A phenylalanine sits on a helix of the ribosomal silencing factor RsfS, from a Hydrogenedentes bacterium, and the starting nanobody gathers around its ring. A script changes that nanobody, building each candidate on the best design so far, the incumbent. Every structure and outcome here is a computer prediction of binding, with nothing measured.

The target: MLRIGTIAADYKAIDLRAYDVRDLTLIADSFVICSAASEPQFKAIANGIRDRMKKAGVRLLRSEGEPRGGWRVLDYGIVIVHIFREEARAFYDLDGLWGDAPAIDLGSSEKPER

The starting nanobody: EVQLVESGGGLVQAGGSLRLSCAASGRTDSIYVMGWFRQAPGKERTFVARIRWGDGSTYYADSVKGRFTISRDNAKNTVYLQMNSLKPEDTAIYYCAAVLVDEDRTISPYWGQGTQVTVSS

Predicted structure:
Amino acid sequence: MLRIGTIAADYKAIDLRAYDVRDLTLIADSFVICSAASEPQFKAIANGIRDRMKKAGVRLLRSEGEPRGGWRVLDYGIVIVHIFREEARAFYDLDGLWGDAPAIDLGSSEKPER
Amino acid sequence: EVQLVESGGGLVQAGGSLRLSCAASGRTDSIYVMGWFRQAPGKERTFVARIRWGDGSTYYADSVKGRFTISRDNAKNTVYLQMNSLKPEDTAIYYCAAVLVDEDRTISPYWGQGTQVTVSS
């Protein structure tokens, strides 16, 4: 969990959030959602997470999404990562869908705003 | 499964108006959001507008705010896009899209076949 958040932040992911969804679904324990401002950043976030998680020995179970629609999914089993282009995030509205789930503090390594 | 059927596209002069419709059929009780994307020739598909099915809240791309209005008719499972003050830059194939969320919170996107909107100057 924190590793994925740190990697996404290193690639300057926008509006990085995580939700504890254990009480809402059986498909995962948590979701991590973030945005990219550009197509190169969108690809860089996805590839960066994949590469660094592989080096850490964490197996990617599946990858999916609609890249032409600006949505990519990296499924690590207990954690599912959603990466969006900014406008696609507004369409899918997953923050609204999971808004009643407890937020997870991705902390703090570099710089909490709060 | 859900099927999405768009209508209302066509040719219109700059400054004119068109109204697009998209009717959903099939398993419509799982619809979470519906909305519109568009794709101009040689460009990537881009977001236009969406409406949340449960509470009707809307969201628009900056390029269409104030000119386009998305609305819904829940009884007919239909979403509308009222397009006013059309510009040549609005010329594109407009795609209806829906996101379904089932009881397990599985997220499934669906797309229509698209309808052409051409705005002549």
């Amino acid at each position: 969990m924190l590793r994925i958040g740190t990697i996404a932040a290193d690639y300057k992911a926008i509006d990085l959030r995580a939700y504890d969804v254990r009480d809402l679904t059986l498909i995962a324990d948590s979701f991590v959602i973030c945005s990219a401002a550009s197509e190169p950043q969108f690809k860089a976030i996805a590839n960066g997470i994949r590469d660094r998680m592989k080096k850490a020995g964490v197996r990617l179970l599946r990858s999916e999404g609609e890249p032409r629609g600006g949505w990519r999914v990296l499924d690590y089993g207990i954690v599912i990562v959603h990466i969006f282009r900014e406008e696609a995030r507004a369409f899918y509205d997953l923050d609204g869908l999971w808004g009643d789930a407890p937020a997870i503090d991705l902390g703090s390594s570099e710089k909490p705003e709060r | 499964e859900v099927q999405l059927v768009e209508s209302g596209g066509g040719l219109v002069q700059a400054g004119g108006s068109l109204r697009l419709s998209c009717a959903a059929s099939g398993r419509t009780d799982s619809i979470y959001v519906m909305g519109w994307f568009r794709q101009a020739p040689g460009k990537e598909r881009t977001f236009v507008a969406r409406i949340r099915w449960g509470d009707g809240s809307t969201y628009y791309a900056d390029s269409v705010k104030g000119r386009f209005t998305i609305s819904r008719d829940n009884a007919k499972n239909t979403v509308y896009l009222q397009m006013n003050s059309l510009k040549p830059e609005d010329t594109a194939i407009y795609y209806c899209a829906a996101v379904l969320v089932d009881e397990d919170r599985t997220i499934s996107p669906y797309w229509g076949q698209g309808t052409q909107v051409t705005v002549s100057s």

That ring is the target's Phe91. Below, changed residues are always the nanobody's, numbered sequentially rather than by an antibody scheme, and the partners they touch are the target's.

Q: In CDR3, Asp104 hydrogen-bonds through its backbone to Thr25, and Pro109 rests on Glu66, Trp71 and Tyr92. What happens with aspartate 104 to glycine and proline 109 to alanine?

A: The prediction holds level, so the starting design stays. Glycine keeps the backbone bond, which needs no side chain, while alanine packs only on Trp71.

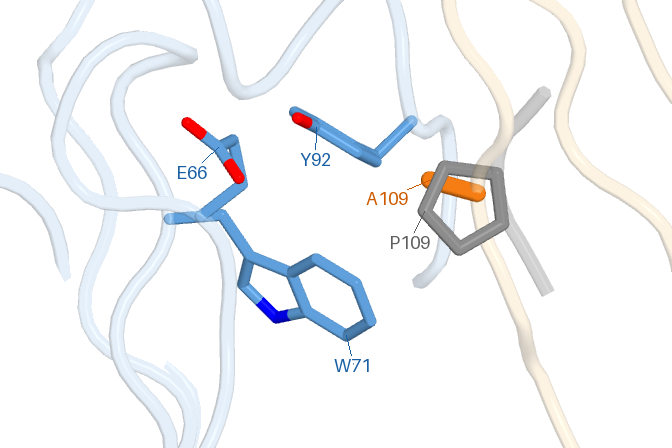
Proline 109 to alanine near Glu66, Trp71 and Tyr92, with old side chains gray, new ones orange and target residues blue. Here and below, any dashes link polar atoms that lie close in one sampled model; only those that persist from model to model count as bonds in the text.

Q: Gly35 in CDR1 grazes Phe91, while Arg105 lies against Leu24 and Trp98 and bonds to Leu97's backbone. How do glycine 35 to glutamine and arginine 105 to isoleucine fare?

A: They bring a large predicted loss, with no reliable pose. Glutamine may crowd Phe91, but either change could be responsible.

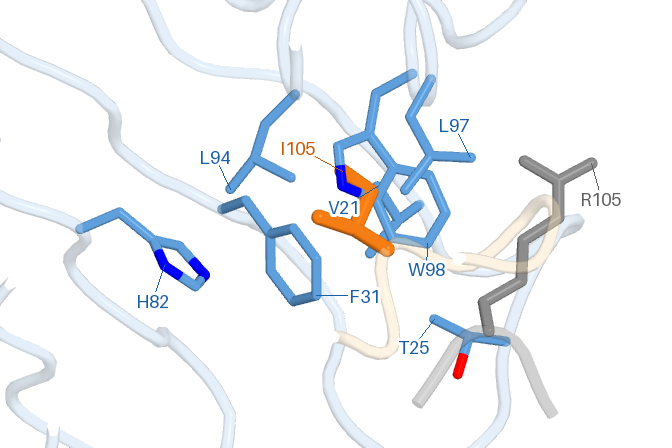
Arginine 105 to isoleucine, overlaid on the earlier pose near target Thr25, Leu97 and Trp98.

Q: Ile107 nestles against Leu94 and Leu97. What about isoleucine 107 to arginine, with arginine 105 to phenylalanine beside Trp98?

A: Another large predicted loss follows, and the docking is uncertain. Placing a charge against those leucines is a plausible cost.

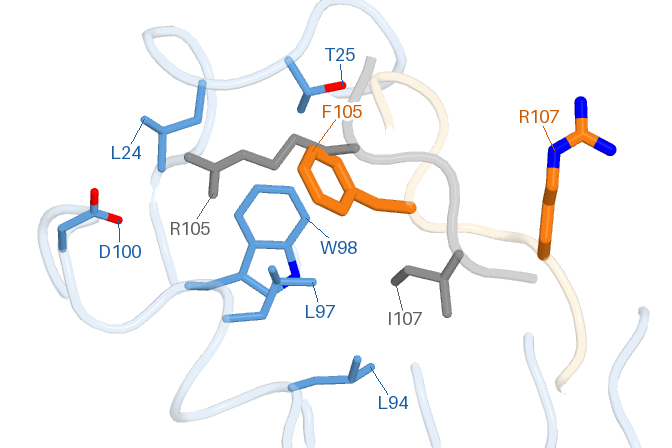
Arginine 105 to phenylalanine and isoleucine 107 to arginine, overlaid on the earlier pose near target Leu94, Leu97 and Trp98.

Q: And arginine 105 to glycine alone, removing the side chain that meets Leu24, Leu97 and Trp98?

A: This predicted gain becomes the incumbent. Glycine only brushes Thr25 and Ile27. Elsewhere, the nanobody's Arg50 gains packing on Asp93 and its Ile107 loses Leu97. The contacts don't explain the gain, though a charged side chain may have suited that greasy patch poorly.

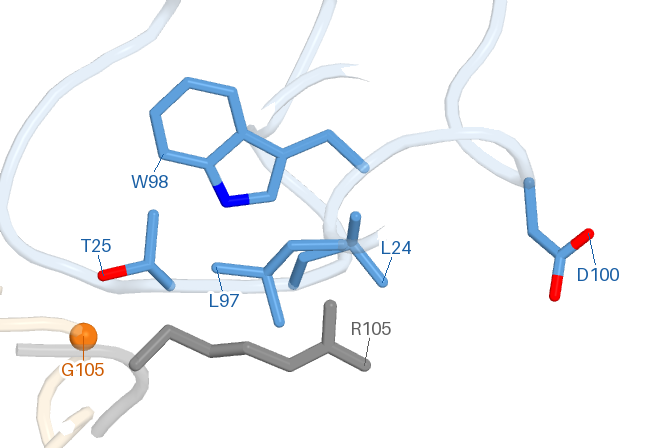
Arginine 105 to glycine near target Leu24, Thr25, Leu97 and Trp98.

Q: Val33 touches Phe91, Thr106 has no lasting partner, and Pro109 now rests on Trp71 and Tyr92. What comes of valine 33 to threonine, threonine 106 to tyrosine and proline 109 to serine?

A: Together they make a predicted gain, and all are carried forward. Thr33 hydrogen-bonds to Phe91's backbone, Tyr106 lies against Arg62, and Ser109 bonds to Tyr92. The new hydroxyl bonds may outweigh one lost between the nanobody's Trp111 and Glu66, but no single change can claim the credit.

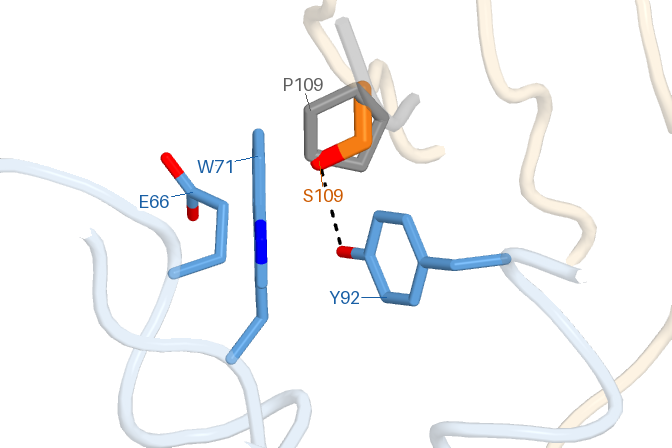
Proline 109 to serine near target Glu66, Trp71 and Tyr92.

Q: Ala98 skims Phe91, Asp104 holds Thr25, and Gly105 brushes Thr25, Ile27 and Trp98. What about alanine 98 to arginine, aspartate 104 to serine and glycine 105 to leucine?

A: The predicted loss is large. Serine keeps the backbone bond, leucine packs on Leu24 and Thr25, and arginine still only skims Phe91. These contacts offer no clear cause.

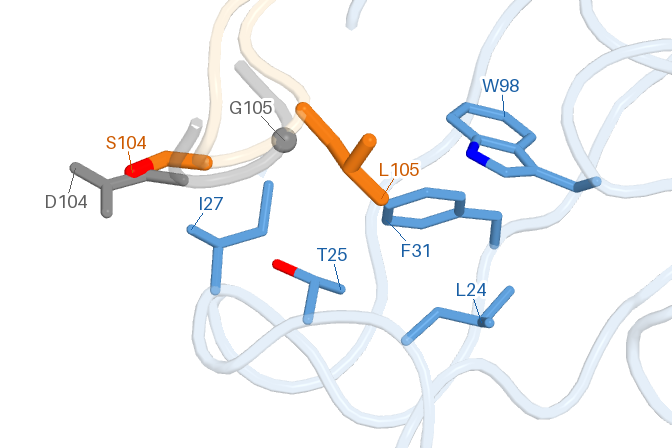
Glycine 105 to leucine and aspartate 104 to serine near target Leu24, Thr25 and Trp98.

Q: Arg50 in CDR2 bonds to Ala90's backbone, leans on Phe91 and forms a salt bridge with Asp93. How does arginine 50 to glutamate do, with alanine 98 to tryptophan at Phe91's edge?

A: The pair suffers a large predicted loss and finds no convincing pose. Glutamate would face Asp93 with a like charge, and tryptophan's bulk may also hurt.

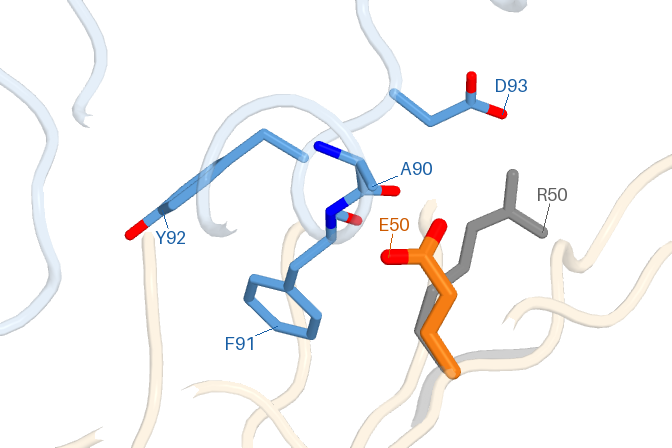
Arginine 50 to glutamate, overlaid on the earlier pose near target Ala90, Phe91 and Asp93.

Q: Ser109 bonds to Tyr92, and Ala98 hardly reaches Phe91. What of serine 109 to leucine with alanine 98 to isoleucine?

A: A large loss is predicted. Leucine packs on Glu66, Phe91 and Tyr92 without the hydrogen bond, and isoleucine adds no real contact. A greasy side chain beside Glu66 may be unwelcome, or position 98 may need to stay small.

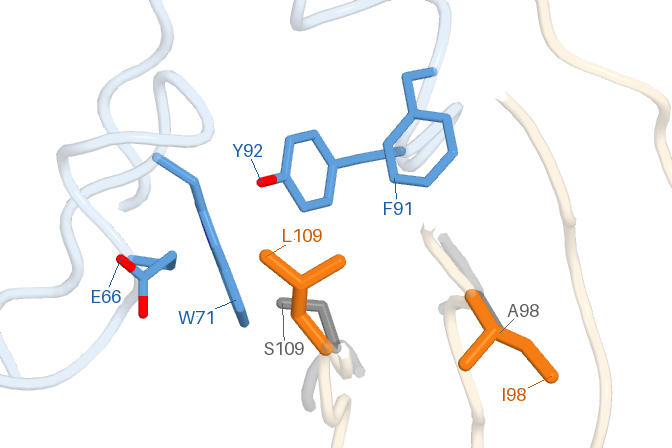
Serine 109 to leucine and alanine 98 to isoleucine near target Glu66, Phe91 and Tyr92.

Q: Ile107 now sits on Trp71 and Leu94, and Ser108 grazes Trp71. What follows from isoleucine 107 to tryptophan and serine 108 to threonine?

A: The result is a large predicted loss. Tryptophan also reaches Phe31, Leu97 and Trp98, but threonine has no stable partner and the nanobody's Ser109 lets go of Tyr92. The big ring may displace the loop despite its wider contact.

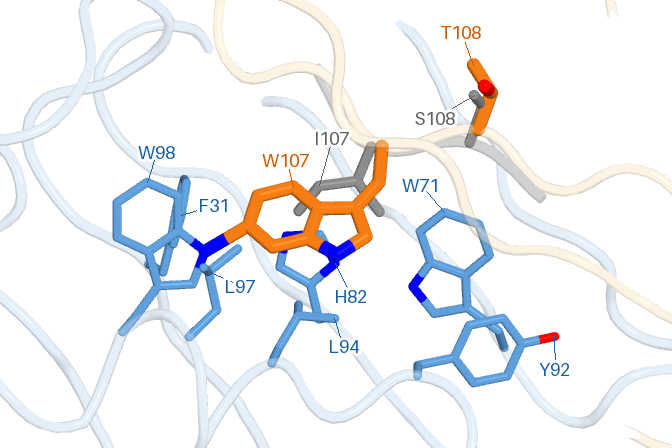
Isoleucine 107 to tryptophan and serine 108 to threonine near target Phe31, Trp71, Leu94 and Trp98.

Q: Tyr32 in CDR1 packs on Asp93 and Leu97, bonding to both backbones and to Asp93's side chain. What does tyrosine 32 to aspartate do?

A: This one change causes a large predicted loss, leaving no dependable pose. It probably sacrifices the ring's packing and bonds while setting acid against acid.

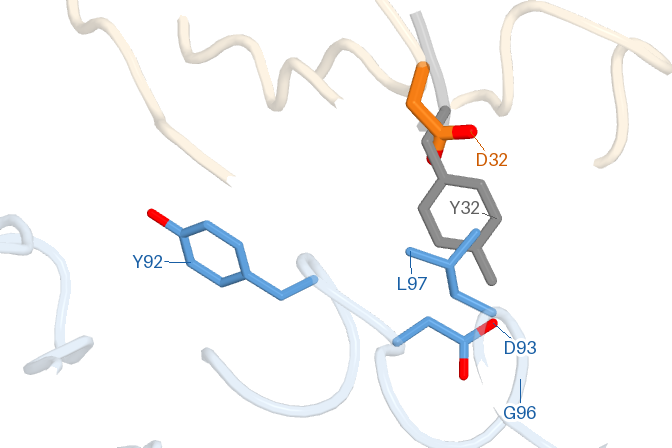
Tyrosine 32 to aspartate near target Asp93, Gly96 and Leu97.

Q: Ser30 has no regular contact, Tyr106 touches Arg62, and Ser109 bonds to Tyr92. How about serine 30 to leucine, tyrosine 106 to asparagine and serine 109 to asparagine?

A: It is a predicted draw, and the incumbent stays. Leu30 finds no partner and Asn106 only brushes Ile27. Asn109 keeps the Tyr92 bond and touches Glu66, suggesting that another compact polar residue can serve here.

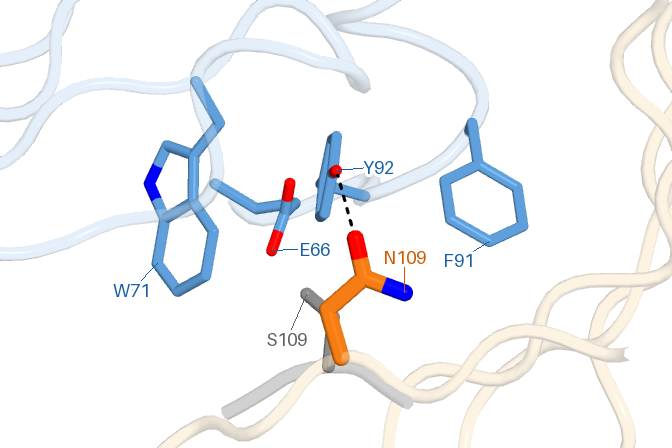
Serine 109 to asparagine near target Glu66, Trp71 and Tyr92.

Q: Ala97 and Val99 both press on Phe91, the valine also on Tyr92. What happens with alanine 97 to glutamate and valine 99 to methionine?

A: The model predicts a large loss and cannot place the nanobody confidently. Both side chains grow, and one adds charge, where space around the ring is probably tight.

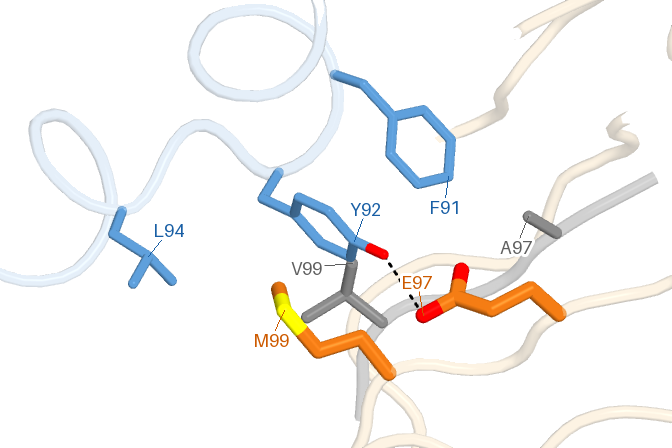
Valine 99 to methionine and alanine 97 to glutamate near target Phe91, Tyr92 and Leu94.

Q: Gly105 still just brushes Thr25, Ile27 and Trp98. What about glycine 105 to tyrosine?

A: Predicted binding is essentially unchanged, so glycine stays. Tyrosine spreads over Leu24, Thr25, Leu97 and Trp98. The position evidently accepts bulk without rewarding it.

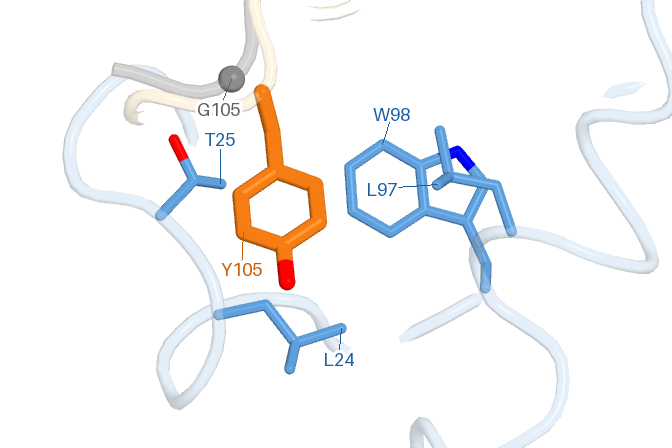
Glycine 105 to tyrosine near target Leu24, Thr25, Leu97 and Trp98.

Q: Arg50 pairs with Asp93, Val99 meets Phe91 and Tyr92, and Tyr106 touches Arg62. How do arginine 50 to aspartate, valine 99 to tryptophan and tyrosine 106 to alanine fare?

A: They give a large predicted loss and no trustworthy pose. Repulsion from Asp93 and crowding at Phe91 are both plausible.

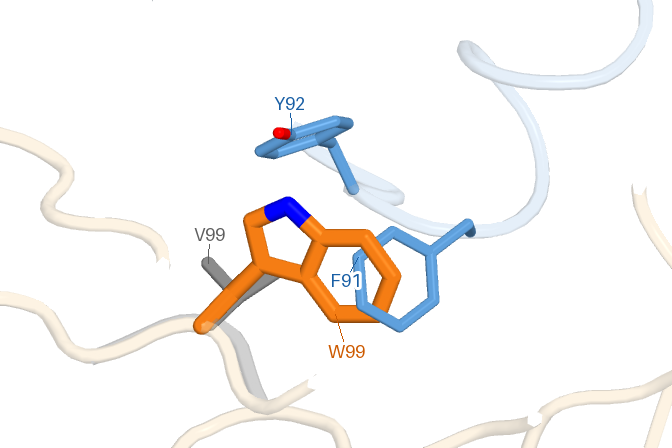
Valine 99 to tryptophan, overlaid on the earlier pose near target Phe91 and Tyr92.

Q: Tyr32 holds Asp93 and Leu97, Thr33 bonds to Phe91's backbone, and Ser108 grazes Trp71. What of tyrosine 32 to histidine, threonine 33 to serine and serine 108 to glycine?

A: The predicted loss is large, with the pose unresolved. Histidine lacks tyrosine's reach and hydroxyl, making it a suspect, though the other changes may contribute.

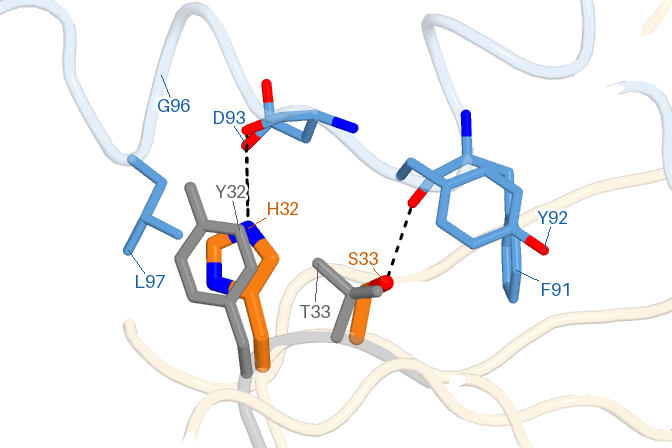
Tyrosine 32 to histidine and threonine 33 to serine near target Phe91, Asp93 and Leu97.

Q: Thr33 and Arg50 bond to the backbones of Phe91 and Ala90, and Ser108 skims Trp71. What about threonine 33 to valine, arginine 50 to glutamine and serine 108 to phenylalanine?

A: A large predicted loss results, again without a settled pose. Valine was tolerated at the start, so suspicion falls more on the missing Asp93 salt bridge or the bulky phenylalanine.

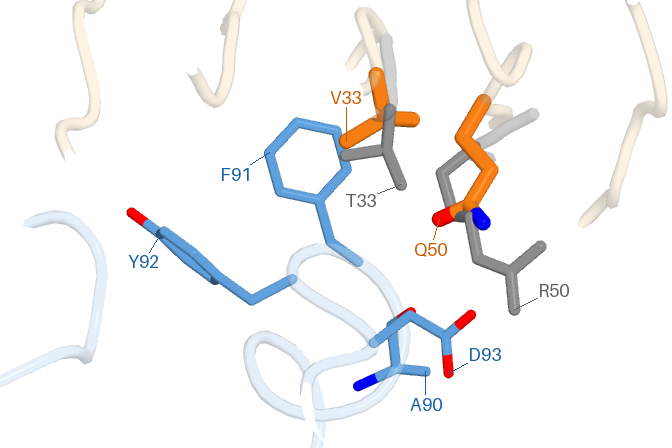
Arginine 50 to glutamine and threonine 33 to valine near target Ala90, Phe91 and Asp93.

Q: Val99 rests on Phe91 and Tyr92, while Ser108 hardly meets Trp71. What comes of valine 99 to threonine and serine 108 to lysine?

A: A predicted gain makes this the incumbent. Threonine, shaped much like valine, keeps both partners, and lysine forms a salt bridge with Glu64. That bridge may offset the nanobody's Ser109 losing its hold on Tyr92, although neither change is tested alone.

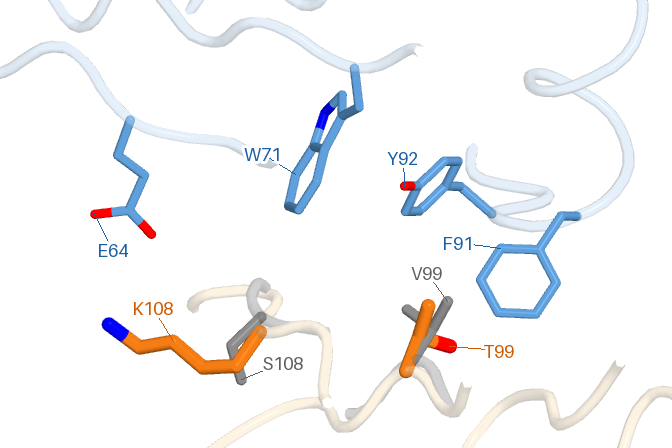
Valine 99 to threonine and serine 108 to lysine near target Glu64, Phe91 and Tyr92.

Q: Thr99 packs on Phe91 and Tyr92, and Ser109 now only brushes Glu66, Trp71 and Tyr92. What happens with threonine 99 to tyrosine and serine 109 to phenylalanine?

A: The pair ends in a large predicted loss, with no credible pose. The new rings probably overfill the space beside the target's own aromatics.

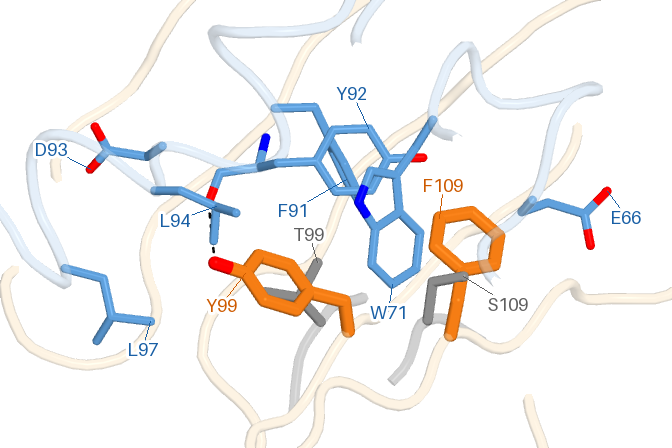
Threonine 99 to tyrosine and serine 109 to phenylalanine near target Trp71, Phe91 and Tyr92.

The best design is therefore the incumbent carrying Thr33, Thr99, Gly105, Tyr106, Lys108 and Ser109. It is a large predicted gain over the start, with a moderately confident interface.

Its sequence: EVQLVESGGGLVQAGGSLRLSCAASGRTDSIYTMGWFRQAPGKERTFVARIRWGDGSTYYADSVKGRFTISRDNAKNTVYLQMNSLKPEDTAIYYCAATLVDEDGYIKSYWGQGTQVTVSS

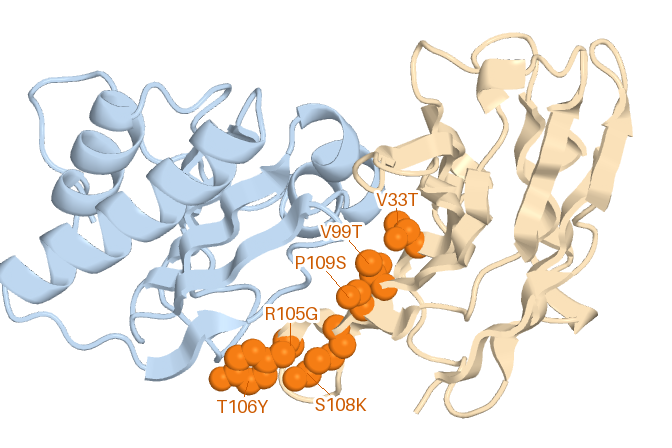
The final complex, with the target pale blue, the nanobody pale orange and changed side chains as orange spheres.

The predictions favor a close fit around the target's Phe91, made by the nanobody's framework Phe37 and Phe47, a small Ala97, and a valine-sized residue at 99. They favor the nanobody's Tyr32, Arg50 and Arg52 around the target's Asp93, and a moderate hydrophobic side chain at 107 against Trp71, Leu94 and Leu97. The combined gains also point to threonine at 33 for the target's backbone, lysine at 108 for its Glu64, and a compact residue at 109. At 105, glycine does better than arginine and as well as tyrosine.

They argue against acids facing the target's Asp93 and, less certainly because those changes come in groups, against enlarging nanobody positions 35, 97, 98, 99 and 107 or putting large greasy residues at 109. On this surface, extra contact alone is no promise of a predicted gain.